Side chains at the interface of a minibinder and a homing endonuclease

Our target is a LAGLIDADG homing endonuclease domain-containing protein from Sulfurihydrogenibium.

The target sequence: MEEKQALLFYTAGLFDSGGKISFRKDQRSKTSIYLHITLKAKSQDALKPIKETFGGSLRKNRKKVYLTLTHKKARDFLKTIKDYTVSSREEIENALKLFEVKFSNQFEKERRKKVLKDVVKEFKNTKVKHGRSSVRKFVEG

The starting minibinder: MKDKKAPPELEFEDKKDKKKPRTYILRFNPDANFPLILYLLGIALAKAPDEKGTIELVSDSKEFRDHLAKLIGHLLGVKVVPPE

This is the structural model for those sequences.
Amino acid sequence: MEEKQALLFYTAGLFDSGGKISFRKDQRSKTSIYLHITLKAKSQDALKPIKETFGGSLRKNRKKVYLTLTHKKARDFLKTIKDYTVSSREEIENALKLFEVKFSNQFEKERRKKVLKDVVKEFKNTKVKHGRSSVRKFVEG
Amino acid sequence: MKDKKAPPELEFEDKKDKKKPRTYILRFNPDANFPLILYLLGIALAKAPDEKGTIELVSDSKEFRDHLAKLIGHLLGVKVVPPE
């Protein structure tokens, strides 16, 4: 097994255990939302190999360490680990689909803004339980 | 022929002194699936309850131990050891 692939299996396990996907509003741009990913552990050492490979920012809370990835780095991270995850695969697929819609949408700025706000609210309210999510239903329907 | 290879197991060892850090022992079957072992390691490191806790990866396979040590490097709080 190659070292890069081994890191991906490890990273997928860590992500499935406590990773979080969200879409957040850019404070400077009223029309922009961005993909935001957090990995969590009790030790910087658990996240350091992941940061070295995928980038991102390490941040320490009182009891926890977080690795945060945003925008294209978050998208690329999710694309890379998707096929290695077990419980998060559908949530990752839905997030990537939403990311692609955001960047390929040619519609009016106001309509896009409303759609993105609604999708972010729906995604935020979705509790992934290793199955279909509300984000998927919203996109399909 | 003998049954399928058993999956890797996570073992939690709780000491009687509640103030001491807990040790999480992840035991691997020598014939176990390496992708699954690495995945379970990621779960274990994400869930470690405190900074002072230790995770011991116990494997009979020197090749696996050496490979994992190289991949994870010197992750603090993780030891790769042979069985006792």

Every structure here is computed, and every statement about binding is inferred from those structures, with nothing measured.

We begin with Tyr39Met, which is predicted to bind far more loosely than the starting design. Tyr39, on the binder's first helix, lies against the target's Ala12, Gly13, Asp16 and Val86 and makes a hydrogen bond to Asp16. With methionine there, the complex has no reliable model. A flat ring suits a helix surface made of alanine and glycine, and a hydroxyl suits an aspartate, so methionine probably fails by offering neither. The starting design remains the current lead.

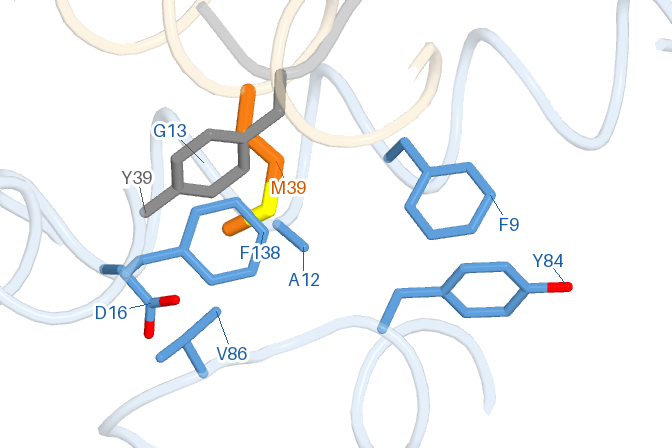
Tyr39Met near the target's Ala12, Gly13, Asp16 and Val86, with the old side chain in gray, the new one in orange and target residues in blue. Dashes in these pictures mark polar contacts in a single prediction; the text goes by what most predictions agree on, which may be fewer bonds.

Round two is Ala48Tyr, and with it the binder is expected to bind more tightly. This position, in the loop after the first helix, only grazes the target's Lys42, whether it holds alanine or tyrosine. The new contacts are elsewhere: the binder's Glu51 forms a salt bridge with the target's Lys60, and its Leu71 reaches the target's Met1. Perhaps the larger residue settles the loop differently, though its own contacts don't explain the gain. Tyr48 joins the current lead.

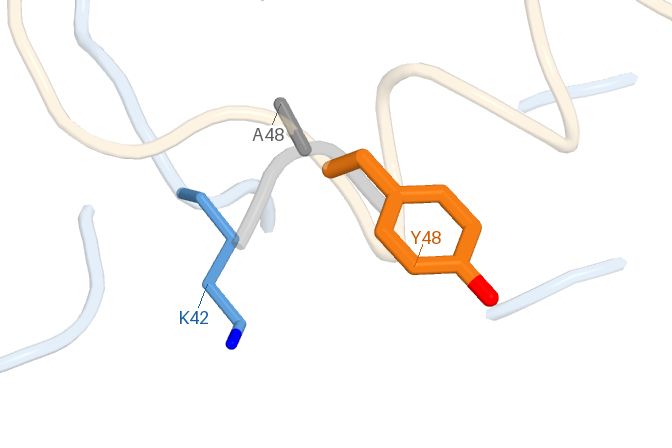
Ala48Tyr beside the target's Lys42.

Upon Ala44Ile + Leu45Phe, the complex is predicted to form more readily. Both swaps are on the first helix. Position 44 has no lasting contact with the target before or after. At position 45, leucine rests on the target's Tyr10, while phenylalanine keeps that contact and extends to the target's Ala46. A broader aromatic side chain plausibly covers this nonpolar patch better, but the swaps arrive together and we cannot divide the credit. We carry both forward.

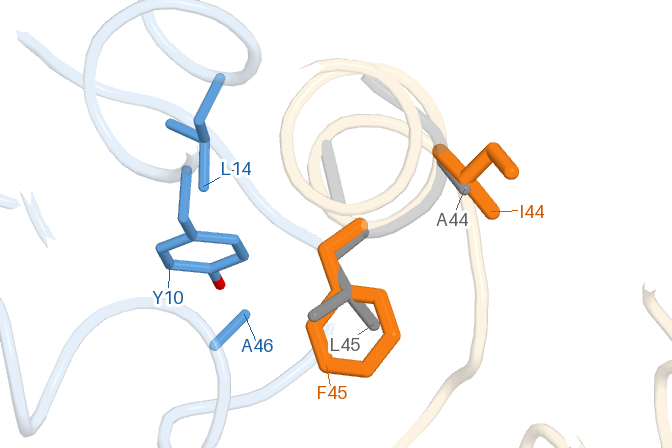
Ala44Ile + Leu45Phe, with the target's Tyr10, Leu14 and Ala46.

Next comes Pro21Ile + Asp50Arg, which is predicted to bind more loosely than the current lead. Loop position 21 makes no consistent target contact as either residue. The binder's Asp50, also in a loop, brushes the target's Lys42 and Ser43, whereas arginine leans on the target's Asp45. That sounds like a good match of charges, yet no salt bridge appears. Meanwhile the binder's Phe45 loses the target's Ala46, and the backbone hydrogen bond between its Ile43 and the target's Ser17 disappears. Either swap might have disturbed the fit, and we keep neither.

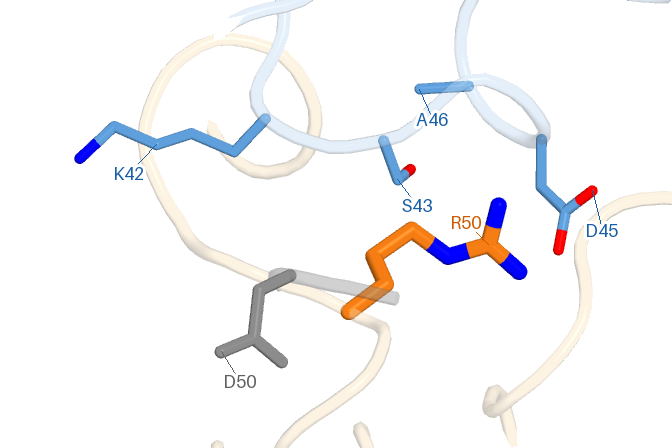
Asp50Arg near the target's Lys42, Ser43 and Asp45.

With Lys4Met + Tyr39His, the binder is expected to hold less tightly. Position 4 sits in a loop and engages the target in neither form. Histidine at 39 meets the same target residues as tyrosine, Ala12, Gly13, Asp16 and Val86, and even keeps the hydrogen bond to Asp16. So the contacts alone don't account for the loss. The smaller, more polar ring may cover the surface less well, although the swap at position 4 could contribute. The current lead stays.

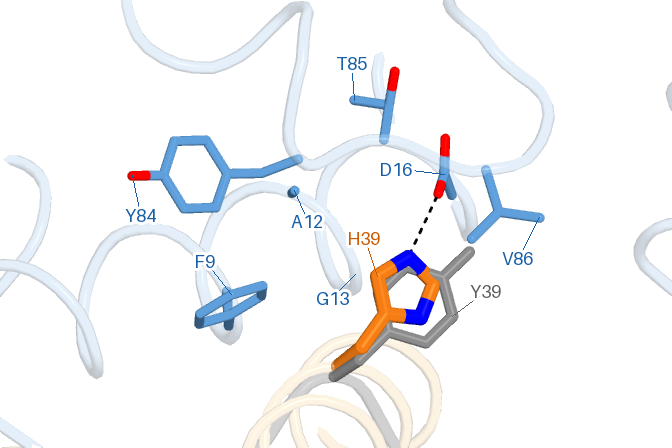
Tyr39His among the target's Ala12, Gly13, Asp16 and Val86.

Upon Tyr39Asn + Ile43Thr, the complex is predicted to form much less readily, and no dependable binding arrangement emerges. In the current lead these residues sit a helical turn apart, Tyr39 covering the target's Ala12 and Gly13, and Ile43 continuing over its Gly13 and Ser17. Both replacements are smaller and more polar. Asparagine can make hydrogen bonds, but the pair probably strips away too much of the surface that fits against the target helix. Both are set aside.

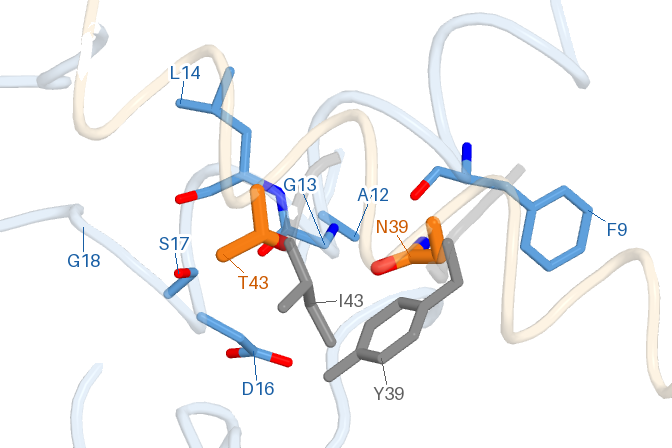
Tyr39Asn + Ile43Thr laid onto the earlier design's pose, near the target's Ala12, Gly13, Asp16 and Ser17.

Round seven, Pro35Gly + Tyr39His, is predicted to bind far more loosely than the current lead. Pro35, early in the first helix, nestles against the target's Met1 and Phe9, and glycine hardly reaches them. Histidine again preserves the contacts of tyrosine. The binder's His74 gains a hydrogen bond to the target's Glu3 and its Leu75 meets the target's Leu7, while its Glu51 leaves the target's Ser43. The drop is larger than in the earlier histidine round, which hints that the proline ring matters, though neither swap is tested alone. We leave both behind.

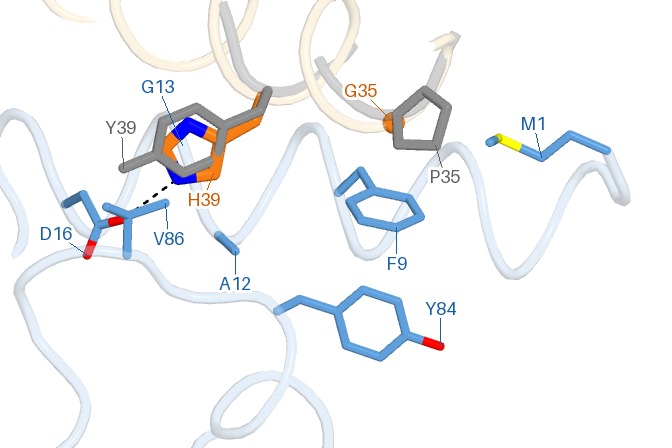
Pro35Gly + Tyr39His, with the target's Met1, Phe9, Gly13 and Asp16.

With Leu41Tyr + Lys47Asn, the binder is expected to bind much less tightly. In the current lead both are marginal contacts on the first helix: Leu41 skims the target's Tyr10, and Lys47 its Ser17 and Lys42. The variant yields no trustworthy model of the complex, so we have no new contacts to inspect. Tyrosine might crowd the interface, or asparagine might unsettle the helix, and this round cannot tell us which. The current lead is unchanged.

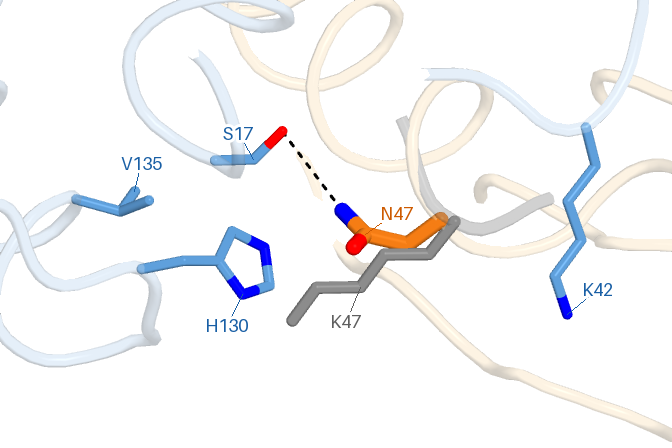
Lys47Asn near the target's Ser17, Lys42, His130 and Val135.

Now take Lys47Asn alone, upon which the predicted complex forms far less readily. Asparagine touches the target's Ser17 and Lys42 as lightly as lysine does, but the surroundings change. The binder's Leu36 and Tyr39 pick up the target's Phe138, and its Ile43 picks up Val135, while its Phe45 and Glu51 lose the target's Ala46 and Ser43. That suggests a shifted fit, perhaps because asparagine supports a helix less well than lysine. We discard it, and since it is enough for a large loss, the previous round says little about Tyr41.

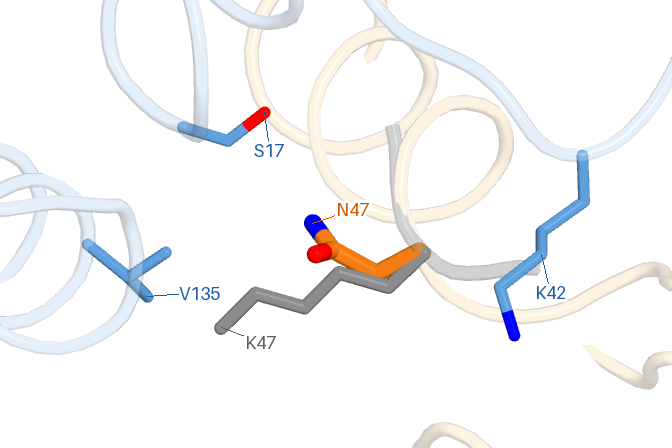
Lys47Asn beside the target's Ser17, Lys42 and Val135.

Phe45Pro + Lys47Glu comes out far looser than the current lead in its predicted binding. Glutamate at 47 lies against the target's Ser17 and forms a salt bridge with its Arg132. Proline at 45, however, keeps only the target's Ala46 and gives up Tyr10, and the backbone hydrogen bond from the binder's Ile43 to Ser17 is lost. Proline inside a helix lacks the amide hydrogen that the helix needs, so distortion is a reasonable suspicion, though glutamate may share the blame. The new salt bridge does not rescue the pair, and neither swap is kept.

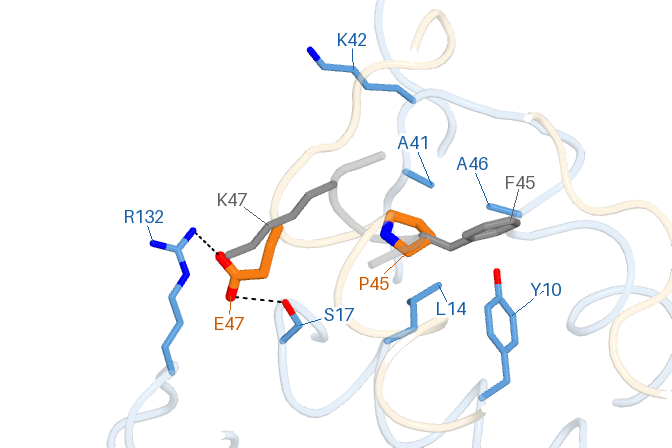
Phe45Pro + Lys47Glu, with the target's Tyr10, Ser17, Ala46 and Arg132.

With Lys70Phe, on the binder's second helix, binding is expected to be much weaker. Lysine and phenylalanine both make only glancing contact with the target's Glu3, and the binder's Tyr39 gains a contact with the target's Phe138. These small changes don't explain so large a loss. One possibility is that a positive charge suits the neighborhood of Glu3 better than an oily ring does. The current lead retains its lysine.

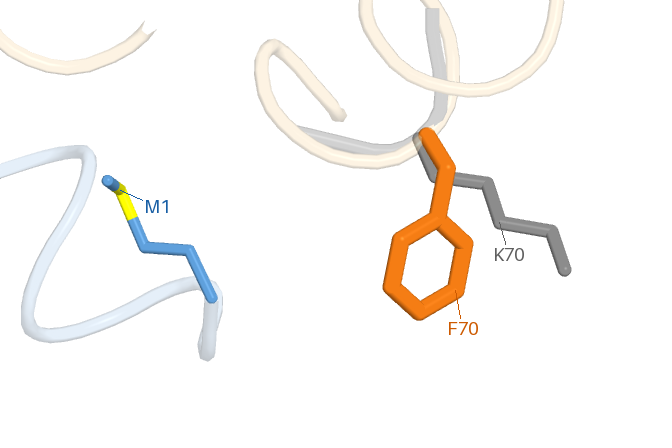
Lys70Phe near the target's Met1.

Upon Gly42Met, the complex is predicted to form much less readily, with no credible docked structure. The binder's Gly42 lies on the first helix, lightly touching the target's Tyr10, Gly13 and Leu14. Why should such a faint contact matter? Glycine has no side chain, which lets two helices approach closely, and methionine probably wedges them apart. Gly42 stays.

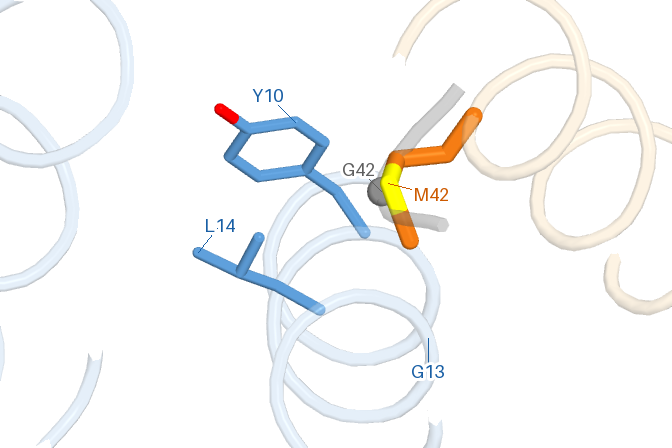
Gly42Met facing the target's Tyr10, Gly13 and Leu14.

Round thirteen, Ala46Ser + Leu71Ala, is predicted to bind far more tightly than the current lead. On the first helix, serine keeps alanine's contact with the target's Leu14 and adds a hydrogen bond to the target's Ser17, as the backbone bond from the binder's Ile43 to that residue goes. On the second helix, Leu71 presses on the target's Met1 and Ala6, whereas alanine scarcely meets them.

Just beyond that smaller residue, the binder's Ile72 now settles on the target's Leu7 and Tyr10, and its Leu75 on the target's Pro49. We may infer that removing bulk lets the following loop move in, while serine supplies a polar partner in a tight space. Neither swap is isolated, and both enter the current lead.

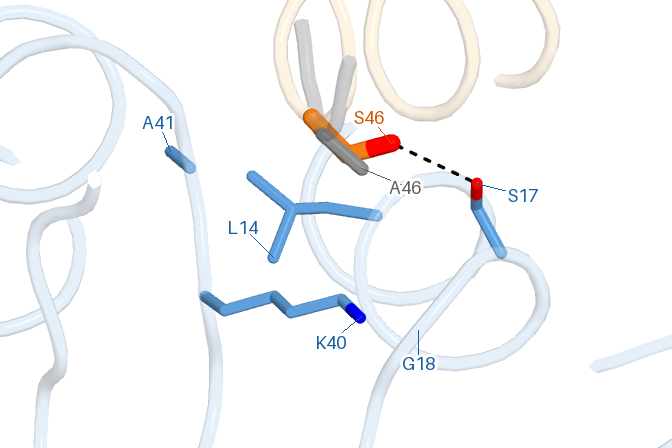
Ala46Ser with the target's Leu14 and Ser17.

With Leu38Phe, the binder is expected to bind far less tightly. Leu38, on the first helix, fits among the target's Met1, Ala6 and Phe9, but phenylalanine holds only Ala6. The binder's Ile72 also loses the target's Leu7 and Tyr10, and its Leu75 trades the target's Glu3 for Tyr10. The rigid ring seems too bulky or wrongly shaped for this niche, and may push the neighboring loop out of place. We keep leucine.

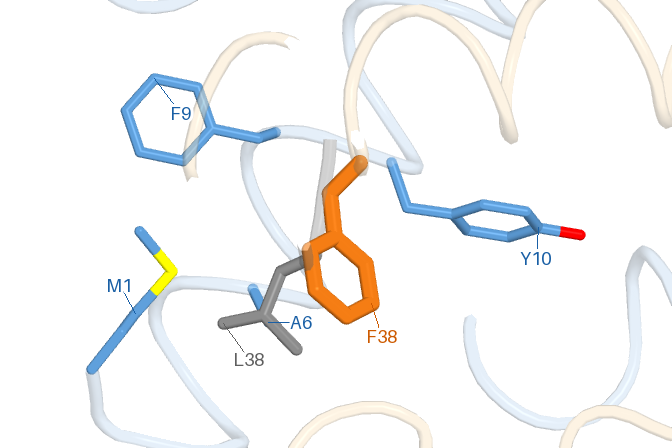
Leu38Phe among the target's Met1, Ala6, Phe9 and Tyr10.

Upon Pro35Arg + Ile72Leu, the modelled complex forms less readily. Arginine still contacts the target's Met1 and Phe9, as proline does. Leucine at loop position 72, though, has no stable hold on the target, where isoleucine engages Leu7 and Tyr10. The binder's Leu75 also comes away from the target's Glu3 and Pro49. Isoleucine branches closer to the backbone, and that shape may be what seats the loop, although we cannot exclude a cost from arginine. Neither swap goes forward.

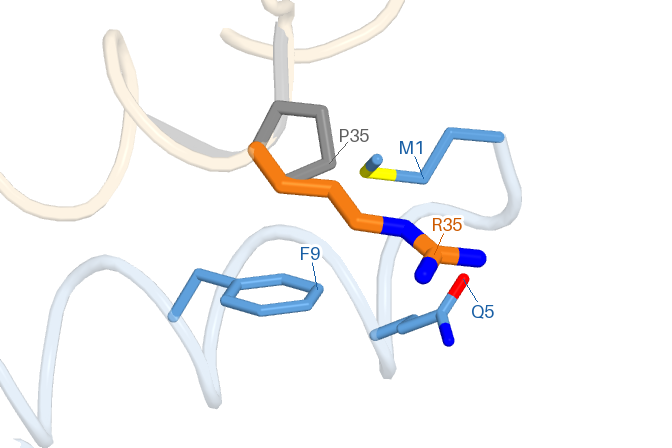
Pro35Arg beside the target's Met1, Gln5 and Phe9.

Leu38Phe + Phe45Leu is predicted to bind much more loosely than the current lead. Phe38 again keeps only the target's Ala6, and leucine at 45 touches the target's Tyr10 without reaching its Ala46. The binder's Ile72 once more loses Leu7 and Tyr10, and its His67 loses a hydrogen bond to the backbone of the target's Met1. A few contacts appear along the first helix, but shrinking position 45 apparently cannot make up for the ring at 38. The current lead stands.

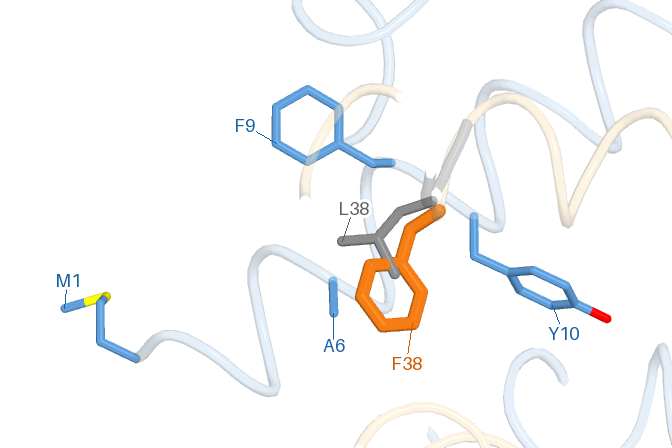
Leu38Phe with the target's Met1, Ala6, Phe9 and Tyr10.

That leaves the design from round thirteen as the best overall, carrying Ala44Ile + Leu45Phe + Ala46Ser + Ala48Tyr + Leu71Ala. Its interface is modelled with confidence, and it is predicted to bind far more tightly than the starting design.

The final sequence: MKDKKAPPELEFEDKKDKKKPRTYILRFNPDANFPLILYLLGIIFSKYPDEKGTIELVSDSKEFRDHLAKAIGHLLGVKVVPPE

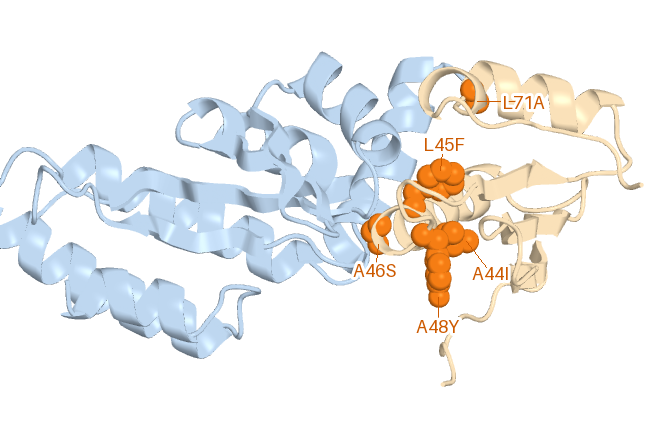
The whole final complex, with the target in pale blue, the binder in pale orange and the side chains that differ from the start as orange spheres.

So what does this target want? The predictions favor a binder helix laid closely along the target's surface from Met1 to Ser17. On that helix they favor Pro35 and Leu38 against the target's Met1 and Phe9, and a tyrosine at 39 that covers Ala12 and Gly13 and bonds to Asp16. They favor glycine at 42, nonpolar Ile43 over Gly13, aromatic Phe45 on Tyr10, and a small hydroxyl side chain at 46 for Ser17.

Beyond the helix, the favored design has Tyr48, a salt bridge from Glu51 to the target's Lys60, and a small residue at 71, with Ile72 and Leu75 lying on the target's Leu7, Tyr10 and Pro49. Some of these preferences rest on paired swaps and are less certain. The predictions argue against bulk at 38 or 42, replacing Tyr39, proline at 45, asparagine at 47 and phenylalanine at 70, even where the original residue hardly seems to touch the target.